How can a small helical protein cover a surface where exposed prolines and phenylalanines sit among charged side chains and backbone groups? It has to shield the greasy parts from water while giving the polar ones new partners. The target is a Type I restriction enzyme HsdR N-terminal domain-containing protein from a Parachlamydiaceae bacterium.

Target sequence: MSLYCPIRNKSVANLPEERVRVHFLNYLITEKGFPKASFVLEQQLSQMPHLNLQEQKIPNRRADIICFGKNIHPEHEFFPLLLIECKAVKLTKRTMNQLMGYNHFLQAYFIAAVNDHEVQFAWFDEVSQQHQFAKEIPAYSALRGAVVSLSVPVPVPDS

Starting minibinder, 65 residues: MDSEERFVASLEDAAERVIRRIRANKGSNSPSRADDLRQLGFLLRLLENYSGDDSYAEIYQRRLQ

In silico complex, binder last:
């Protein structure tokens, strides 16, 4: 009665939250075109490539799922595109508030909370200065496209 | 090449660049070398997750010697 995790490439304990995580990862990979290689699981902020490790405010907490994008940020070749928190229980406003607080440090462009029944997808809108919400995560290419269309191209030096 | 293959190729190219920087700073105790080692660790974790084995870790060890 074990589950197979597609990112860790191994069997994991068949626990409620792990079932949500495995199911959702498979959904994103097979139905939404997310590259398997773009995911990290259960990583601390100190292990992230885009963060300044000399800052003293980084919380000692692991992110559940992070999907990275290539060349979506002007200063970092790989940058968090989507942060996901998997829950075995009802999604509440507290769930999203805690995820937003964590994302203050991670700086992913998009966040989502997910359980067995629903997805709450969100992003911070610079125009309204508020988070916006949707009930579905767009395809990977659409998420990248939204971010890239807003990004200034990185200058290439003459060589 | 499909989107997965493009992403994997990008990770491999980035790892190669980071390895070259680490080798160029051999014997240095600078913050930039520490950052490069952290970057390489990140890239290797993604590549090993994709491949399902640790062959990339073996490449890392060989290339840094």
């Amino acid at each position: 009665m074990s589950l197979y995790c597609p990112i860790r490439n191994k069997s994991v304990a068949n626990l409620p939250e792990e079932r949500v995580r495995v199911h959702f990862l498979n959904y994103l990979i097979t139905e939404k075109g997310f590259p398997k290689a773009s995911f990290v699981l259960e990583q601390q902020l100190s292990q992230m490539p885009h963060l300044n490790l000399q800052e003293q405010k980084i919380p000692n907490r692991r992110a559940d799922i992070i999907c990275f994008g290539k060349n979506i940020h002007p200063e970092h070749e790989f940058f968090p595109l989507l942060l996901i928190e998997c829950k075995a229980v009802k999604l509440t406003k507290r769930t999203m508030n805690q995820l937003m607080g964590y994302n203050h440090f991670l700086q992913a462009y998009f966040i989502a909370a997910v359980n067995d029944h629903e997805v709450q997808f969100a992003w911070f809108d610079e125009v309204s200065q508020q988070h916006q919400f949707a009930k579905e995560i767009p395809a990977y290419s659409a998420l990248r496209g939204a971010v890239v269309s807003l990004s200034v191209p990185v200058p290439v030096p003459d060589s | 090449m499909d989107s997965e293959e493009r992403f994997v190729a990008s990770l491999e190219d980035a790892a190669e660049r980071v390895i070259r920087r680490i080798r160029a700073n051999k014997g240095s105790n600078s913050p930039s070398r520490a950052d490069d080692l952290r970057q390489l660790g990140f890239l290797l974790r993604l590549l090993e997750n994709y491949s399902g084995d640790d062959s990339y870790a073996e490449i890392y060890q060989r290339r840094l010697q």

All structures and binding effects here are computed estimates that only experiments could confirm.

The binder's first helix lies across target Pro35, Ala37 and Phe78, while its second meets target Val40, Gln43 and Pro49. Each round makes replacements in the current lead, the best binder so far.

Problem: What do F7H, R38V, F42Y and R45K do to the starting design?

Solution: The set is disfavored by the calculation. Originally, binder Phe7 and Phe42 both touch target Phe68 and Phe78, while Arg38 and Arg45 hydrogen-bond to the target's Met48 backbone and Gln43, respectively. The variant cannot be placed reliably, so it is only an inference that more polar rings suit this greasy patch poorly.

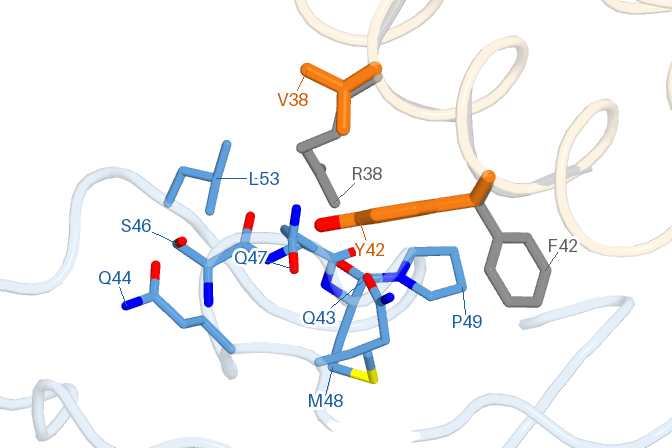
F42Y and R38V are overlaid on the earlier pose, with old side chains gray, new ones orange, and target residues including Met48, Pro49 and Leu53 blue. Only one of the repeated predictions is pictured each time, with dashes for its possible hydrogen bonds; the description keeps to bonds found in a majority of the models.

Problem: How does the design fare with E4R, S10A, R17A and F42I?

Solution: Binding is predicted to weaken greatly, and no dependable pose emerges. Binder Glu4 normally hydrogen-bonds to the backbone of target Lys36 and Ala37, Ser10 to target Lys70, and Arg17 forms a salt bridge with target Glu77. Charge reversal and alanines plausibly undo these links, though F42I may also contribute.

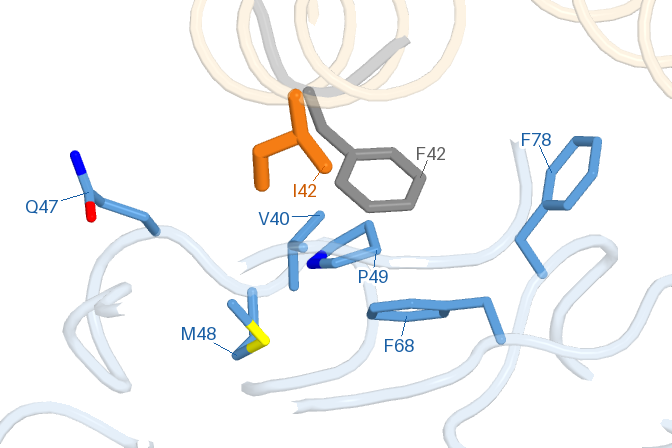
F42I is superimposed on the earlier pose beside target Pro49, Phe68 and Phe78.

Problem: What follows from S3E alone, in the first helix?

Solution: It is strongly favored by the calculation and enters the current lead. Serine only brushes target Gly33, whereas glutamate rests against target Pro35 and Tyr140. Binder Ala14 also comes to meet target Phe78. The longer side chain probably helps by reaching surface that serine cannot.

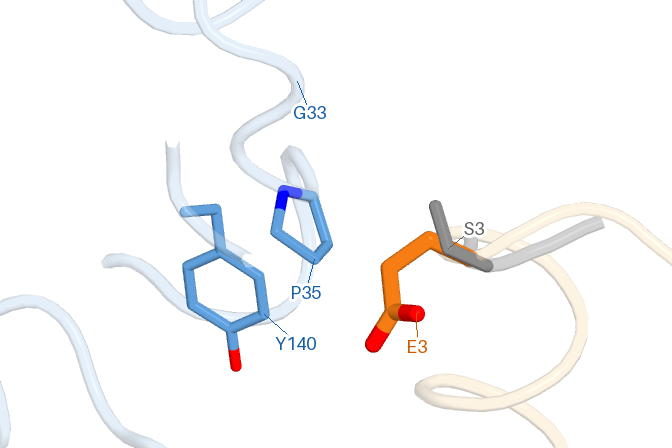
S3E is shown with target Gly33, Pro35 and Tyr140.

Problem: What happens with E4A, F7H, R17F and L43E?

Solution: The variant is far inferior by the score, and its placement is uncertain. It gives up the side chains of binder Glu4 and Arg17, with their polar links, and alters Phe7 and Leu43, which both cover target Phe78. Burying glutamate against that ring would likely be costly.

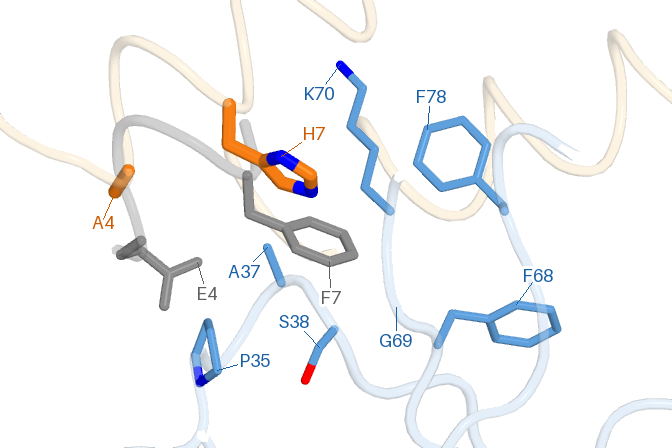
F7H and E4A appear near target Pro35, Ala37 and Phe78.

Problem: How do E3D, S10N, R38K and Q39Y compare with the current lead?

Solution: They are heavily disfavored by the calculation, with no trustworthy pose. In the current lead, binder Arg38 and Gln39 hydrogen-bond to the backbone of the target loop around Pro49. Lysine and tyrosine may miss that geometry, aspartate may fall short of target Tyr140, and asparagine may fit target Lys70 poorly.

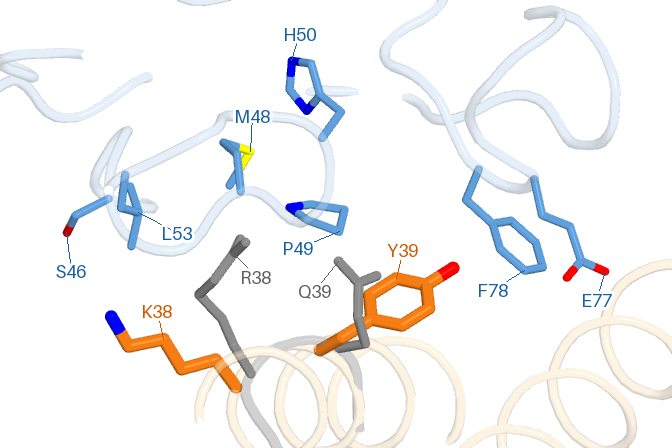
R38K and Q39Y are laid onto the earlier pose near target Met48, Pro49 and Leu53.

Problem: What is the effect of E4F, F7L, R45N and N49L?

Solution: Together they are predicted to weaken binding sharply, leaving the new contacts unresolved. Phenylalanine cannot reproduce the hydrogen bonds of binder Glu4, and asparagine may not reach target Gln43 as arginine does. Binder Phe7 and Asn49, the latter beside target Ile7, change too, so the cause stays open.

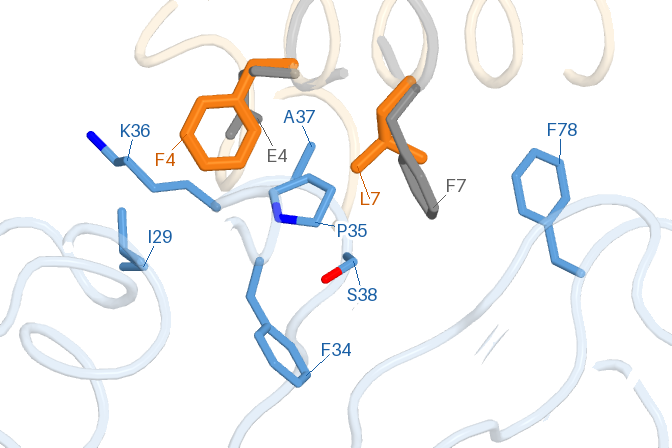
F7L and E4F are overlaid on the earlier pose by target Pro35, Lys36, Ala37 and Phe78.

Problem: What does A14E do in the first helix?

Solution: It is inferior by the score. Alanine sits against target Phe78; glutamate keeps that contact but presses close to target Glu77, and binder Phe42 loses touch with the Phe78 ring. Repulsion between the negative charges is the likely explanation.

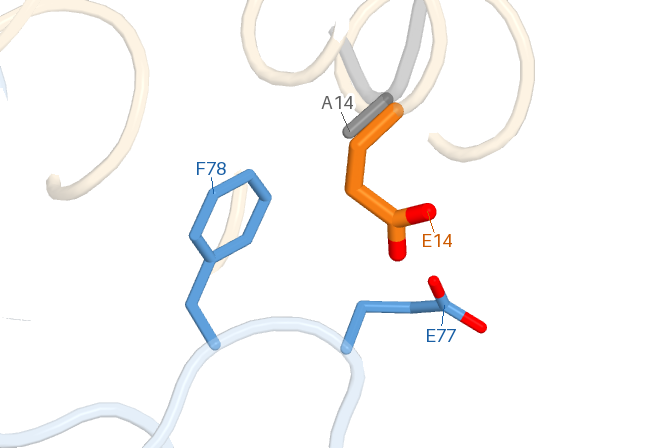
A14E is drawn beside target Glu77 and Phe78.

Problem: And E48I, in the second helix?

Solution: Predicted binding is essentially unchanged, so the current lead stays. Glutamate only grazes target Asn9 and isoleucine makes no lasting contact, suggesting that this position is peripheral.

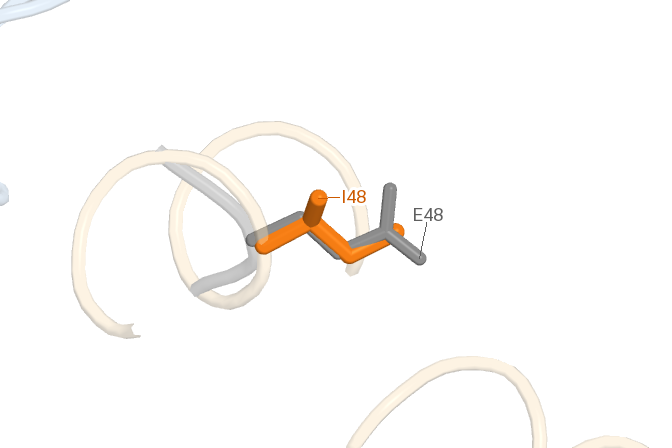
E48I is shown with no target residue near enough to draw.

Problem: Where do F7V, R38I, Q39V and L46M take the design?

Solution: The calculation strongly disfavors them and yields no reliable arrangement. Isoleucine and valine lack the groups with which binder Arg38 and Gln39 bond to the target loop. A small valine at binder position 7 may also leave target Pro35 exposed, and methionine may fit target Val40 differently from leucine.

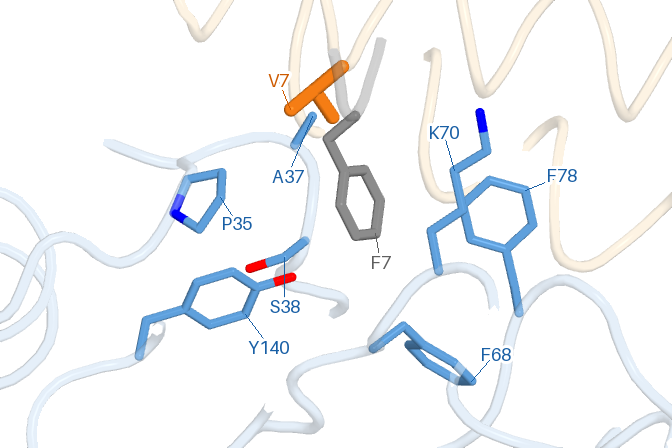
F7V appears among target Pro35, Ala37, Phe68 and Phe78.

Problem: What comes of R6E, D35R, F42L and Y50G?

Solution: The set is predicted to strengthen binding greatly, and all four are carried forward. Binder Arg35 reaches target Pro49, where aspartate has no stable contact. Leu42 keeps target Pro49 and Phe68 but leaves Phe78, Gly50 largely releases target Ala37, and position 6 still only skims target Lys70.

Elsewhere, binder Arg38, Arg45 and Leu46 gain contact with target Gln47, Val40 and Ser38, respectively, while hydrogen bonds to the target's Pro49 and Leu51 backbone disappear. The second helix may be settling differently, but no single replacement can take the credit.

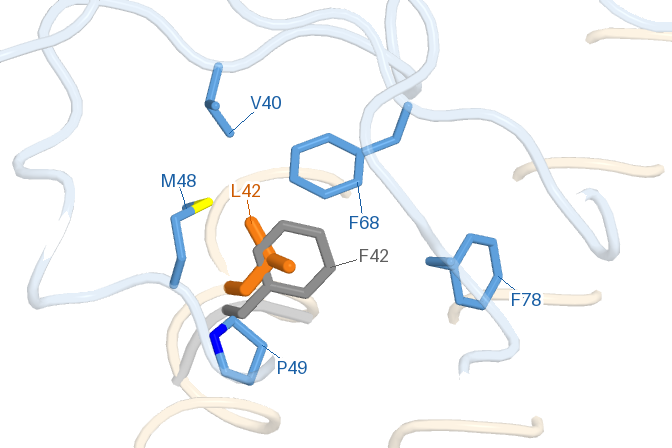
F42L is shown with target Val40, Pro49, Phe68 and Phe78.

Problem: How does F7M fare on its own?

Solution: It is about level by the score and is not adopted. Methionine retains phenylalanine's contacts with target Pro35, Ala37 and Phe78 but drops Ser38 and Lys70, while binder Leu11 gains target Ala37. A flexible hydrophobic chain can apparently stand in for the ring.

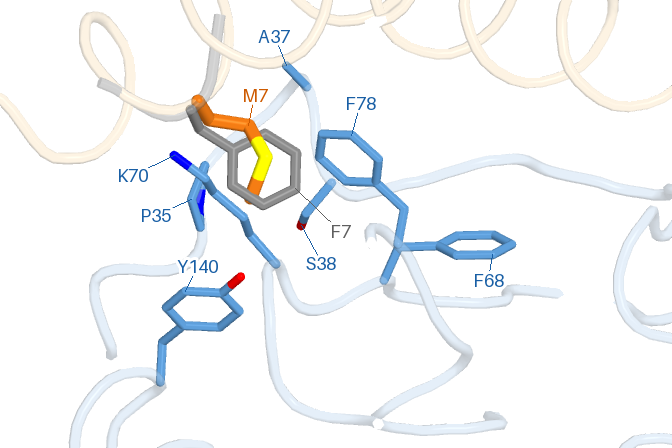
F7M is drawn against target Pro35, Ala37 and Phe78.

Problem: What results from E3R, E4Q, S10G and L11F?

Solution: The variant is far inferior by the score and has no well-defined pose. Binder Glu3 by now touches the target only lightly, but Glu4 and Ser10 still make their hydrogen bonds, and Leu11 covers target Phe78. Disturbed bonding or crowding by the larger ring could each be responsible.

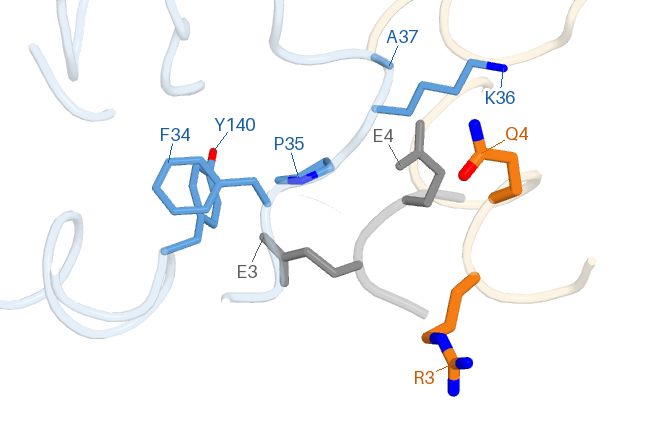
E4Q and E3R appear near target Pro35, Lys36, Ala37 and Tyr140.

Problem: What difference does the extra methylene of N49Q make?

Solution: It is predicted to weaken binding greatly. Asparagine hydrogen-bonds to the backbone of target Phe39, whereas glutamine bonds to that of target Leu41, as binder Arg45 now does too. Contacts with target Ile7 and Asn9 persist, but glutamine moves onto target Val40, and binder Leu46 loses both that residue and target Ala37. The longer amide seems to disrupt its neighbor's fit.

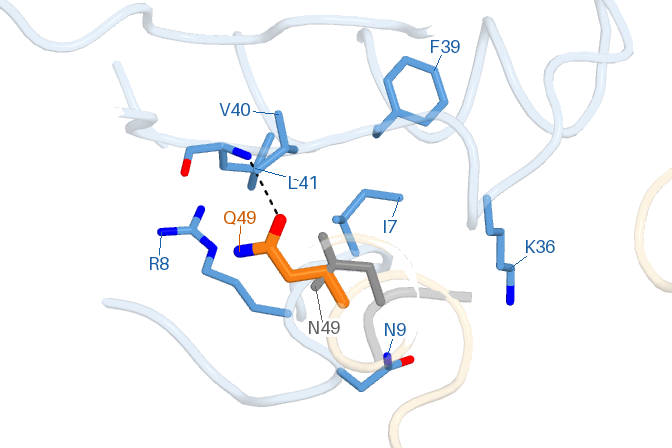
N49Q is shown with target Ile7, Asn9, Phe39, Val40 and Leu41.

Problem: How do F7M, G41D, R45K and E48I behave together?

Solution: The combination is superior by the score and becomes the current lead. Binder Met7 covers target Pro35, Ala37 and Phe78, and Lys45 keeps the hydrogen bond to target Gln43 while leaving Val40. Binder Asp41 and Ile48 have little or no contact, like the residues they replace. The contacts do not explain the gain.

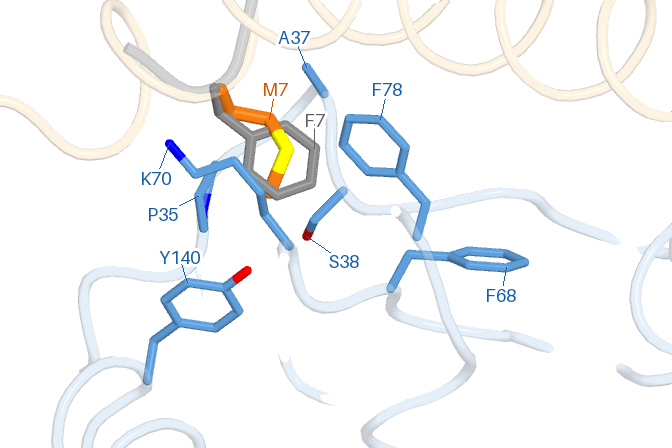
F7M appears with target Pro35, Ala37, Lys70 and Phe78.

Problem: How does the current lead respond to E4L, S10N, L11Q and N49Q?

Solution: Binding is predicted to weaken greatly, and the binder's position becomes uncertain. Leucine cannot make the bonds from binder Glu4 to the target backbone, asparagine may disturb the link to target Lys70, and Gln11 would put a polar group by target Phe78. N49Q, already heavily disfavored alone, probably adds to the cost.

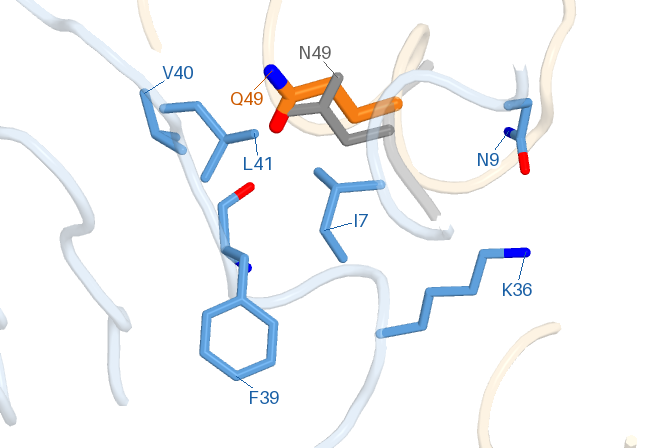
N49Q is drawn near target Ile7, Asn9, Phe39 and Val40.

Problem: What do E6L, P31I, R35L and K45R bring?

Solution: They are disfavored by the calculation. Binder Leu6 loses a faint contact with target Lys70, Ile31 keeps target Gln54, and Arg45 adds target Val40 and a bond to the Leu41 backbone. However, binder Leu35 scarcely reaches target Pro49, and Arg38 leaves that proline and switches its backbone partner from target Met48 to Ser46. A looser hold on this loop may outweigh the additions.

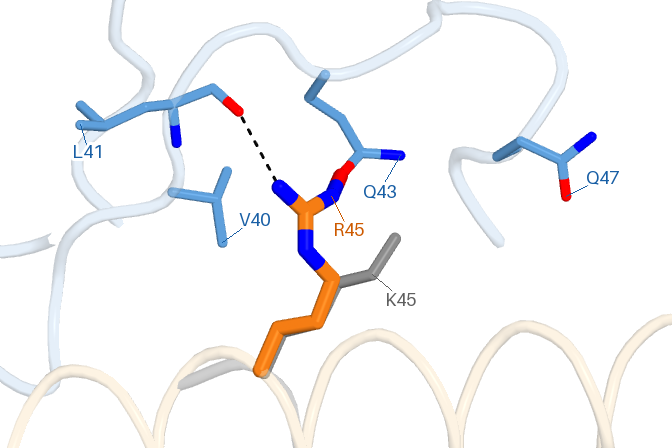
K45R is shown with target Val40, Leu41, Gln43 and Gln47.

The best design overall carries S3E, R6E, F7M, D35R, G41D, F42L, R45K, E48I and Y50G, and is far superior to the start by the score.

Final sequence: MDEEEEMVASLEDAAERVIRRIRANKGSNSPSRARDLRQLDLLLKLLINGSGDDSYAEIYQRRLQ

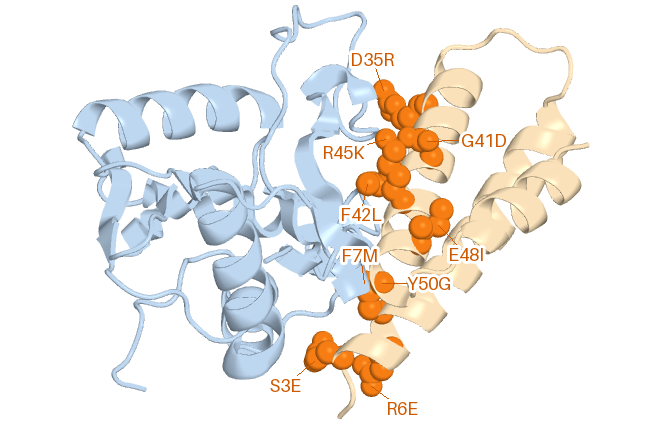
The final complex has the target in pale blue and the binder in pale orange, with side chains that differ from the start as orange spheres.

On the binder's first helix, the predictions favor methionine or phenylalanine at position 7 and leucine at 11, covering target Pro35, Ala37 and Phe78. Around them, binder Glu3 reaches target Tyr140, Glu4 bonds to the target backbone, and Ser10 and Arg17 pair with target Lys70 and Glu77.

On the second helix, they favor leucines at 42, 43 and 46 over the hydrophobic patch, Arg35 and Arg38 along the target's Pro49 loop, a long hydrogen-bond donor at 45, and the short amide of Asn49. They count against glutamate at binder position 14 and glutamine at 49. Replacing binder Glu4, Ser10 or Arg38 also looks risky, although those replacements are only ever tested alongside others.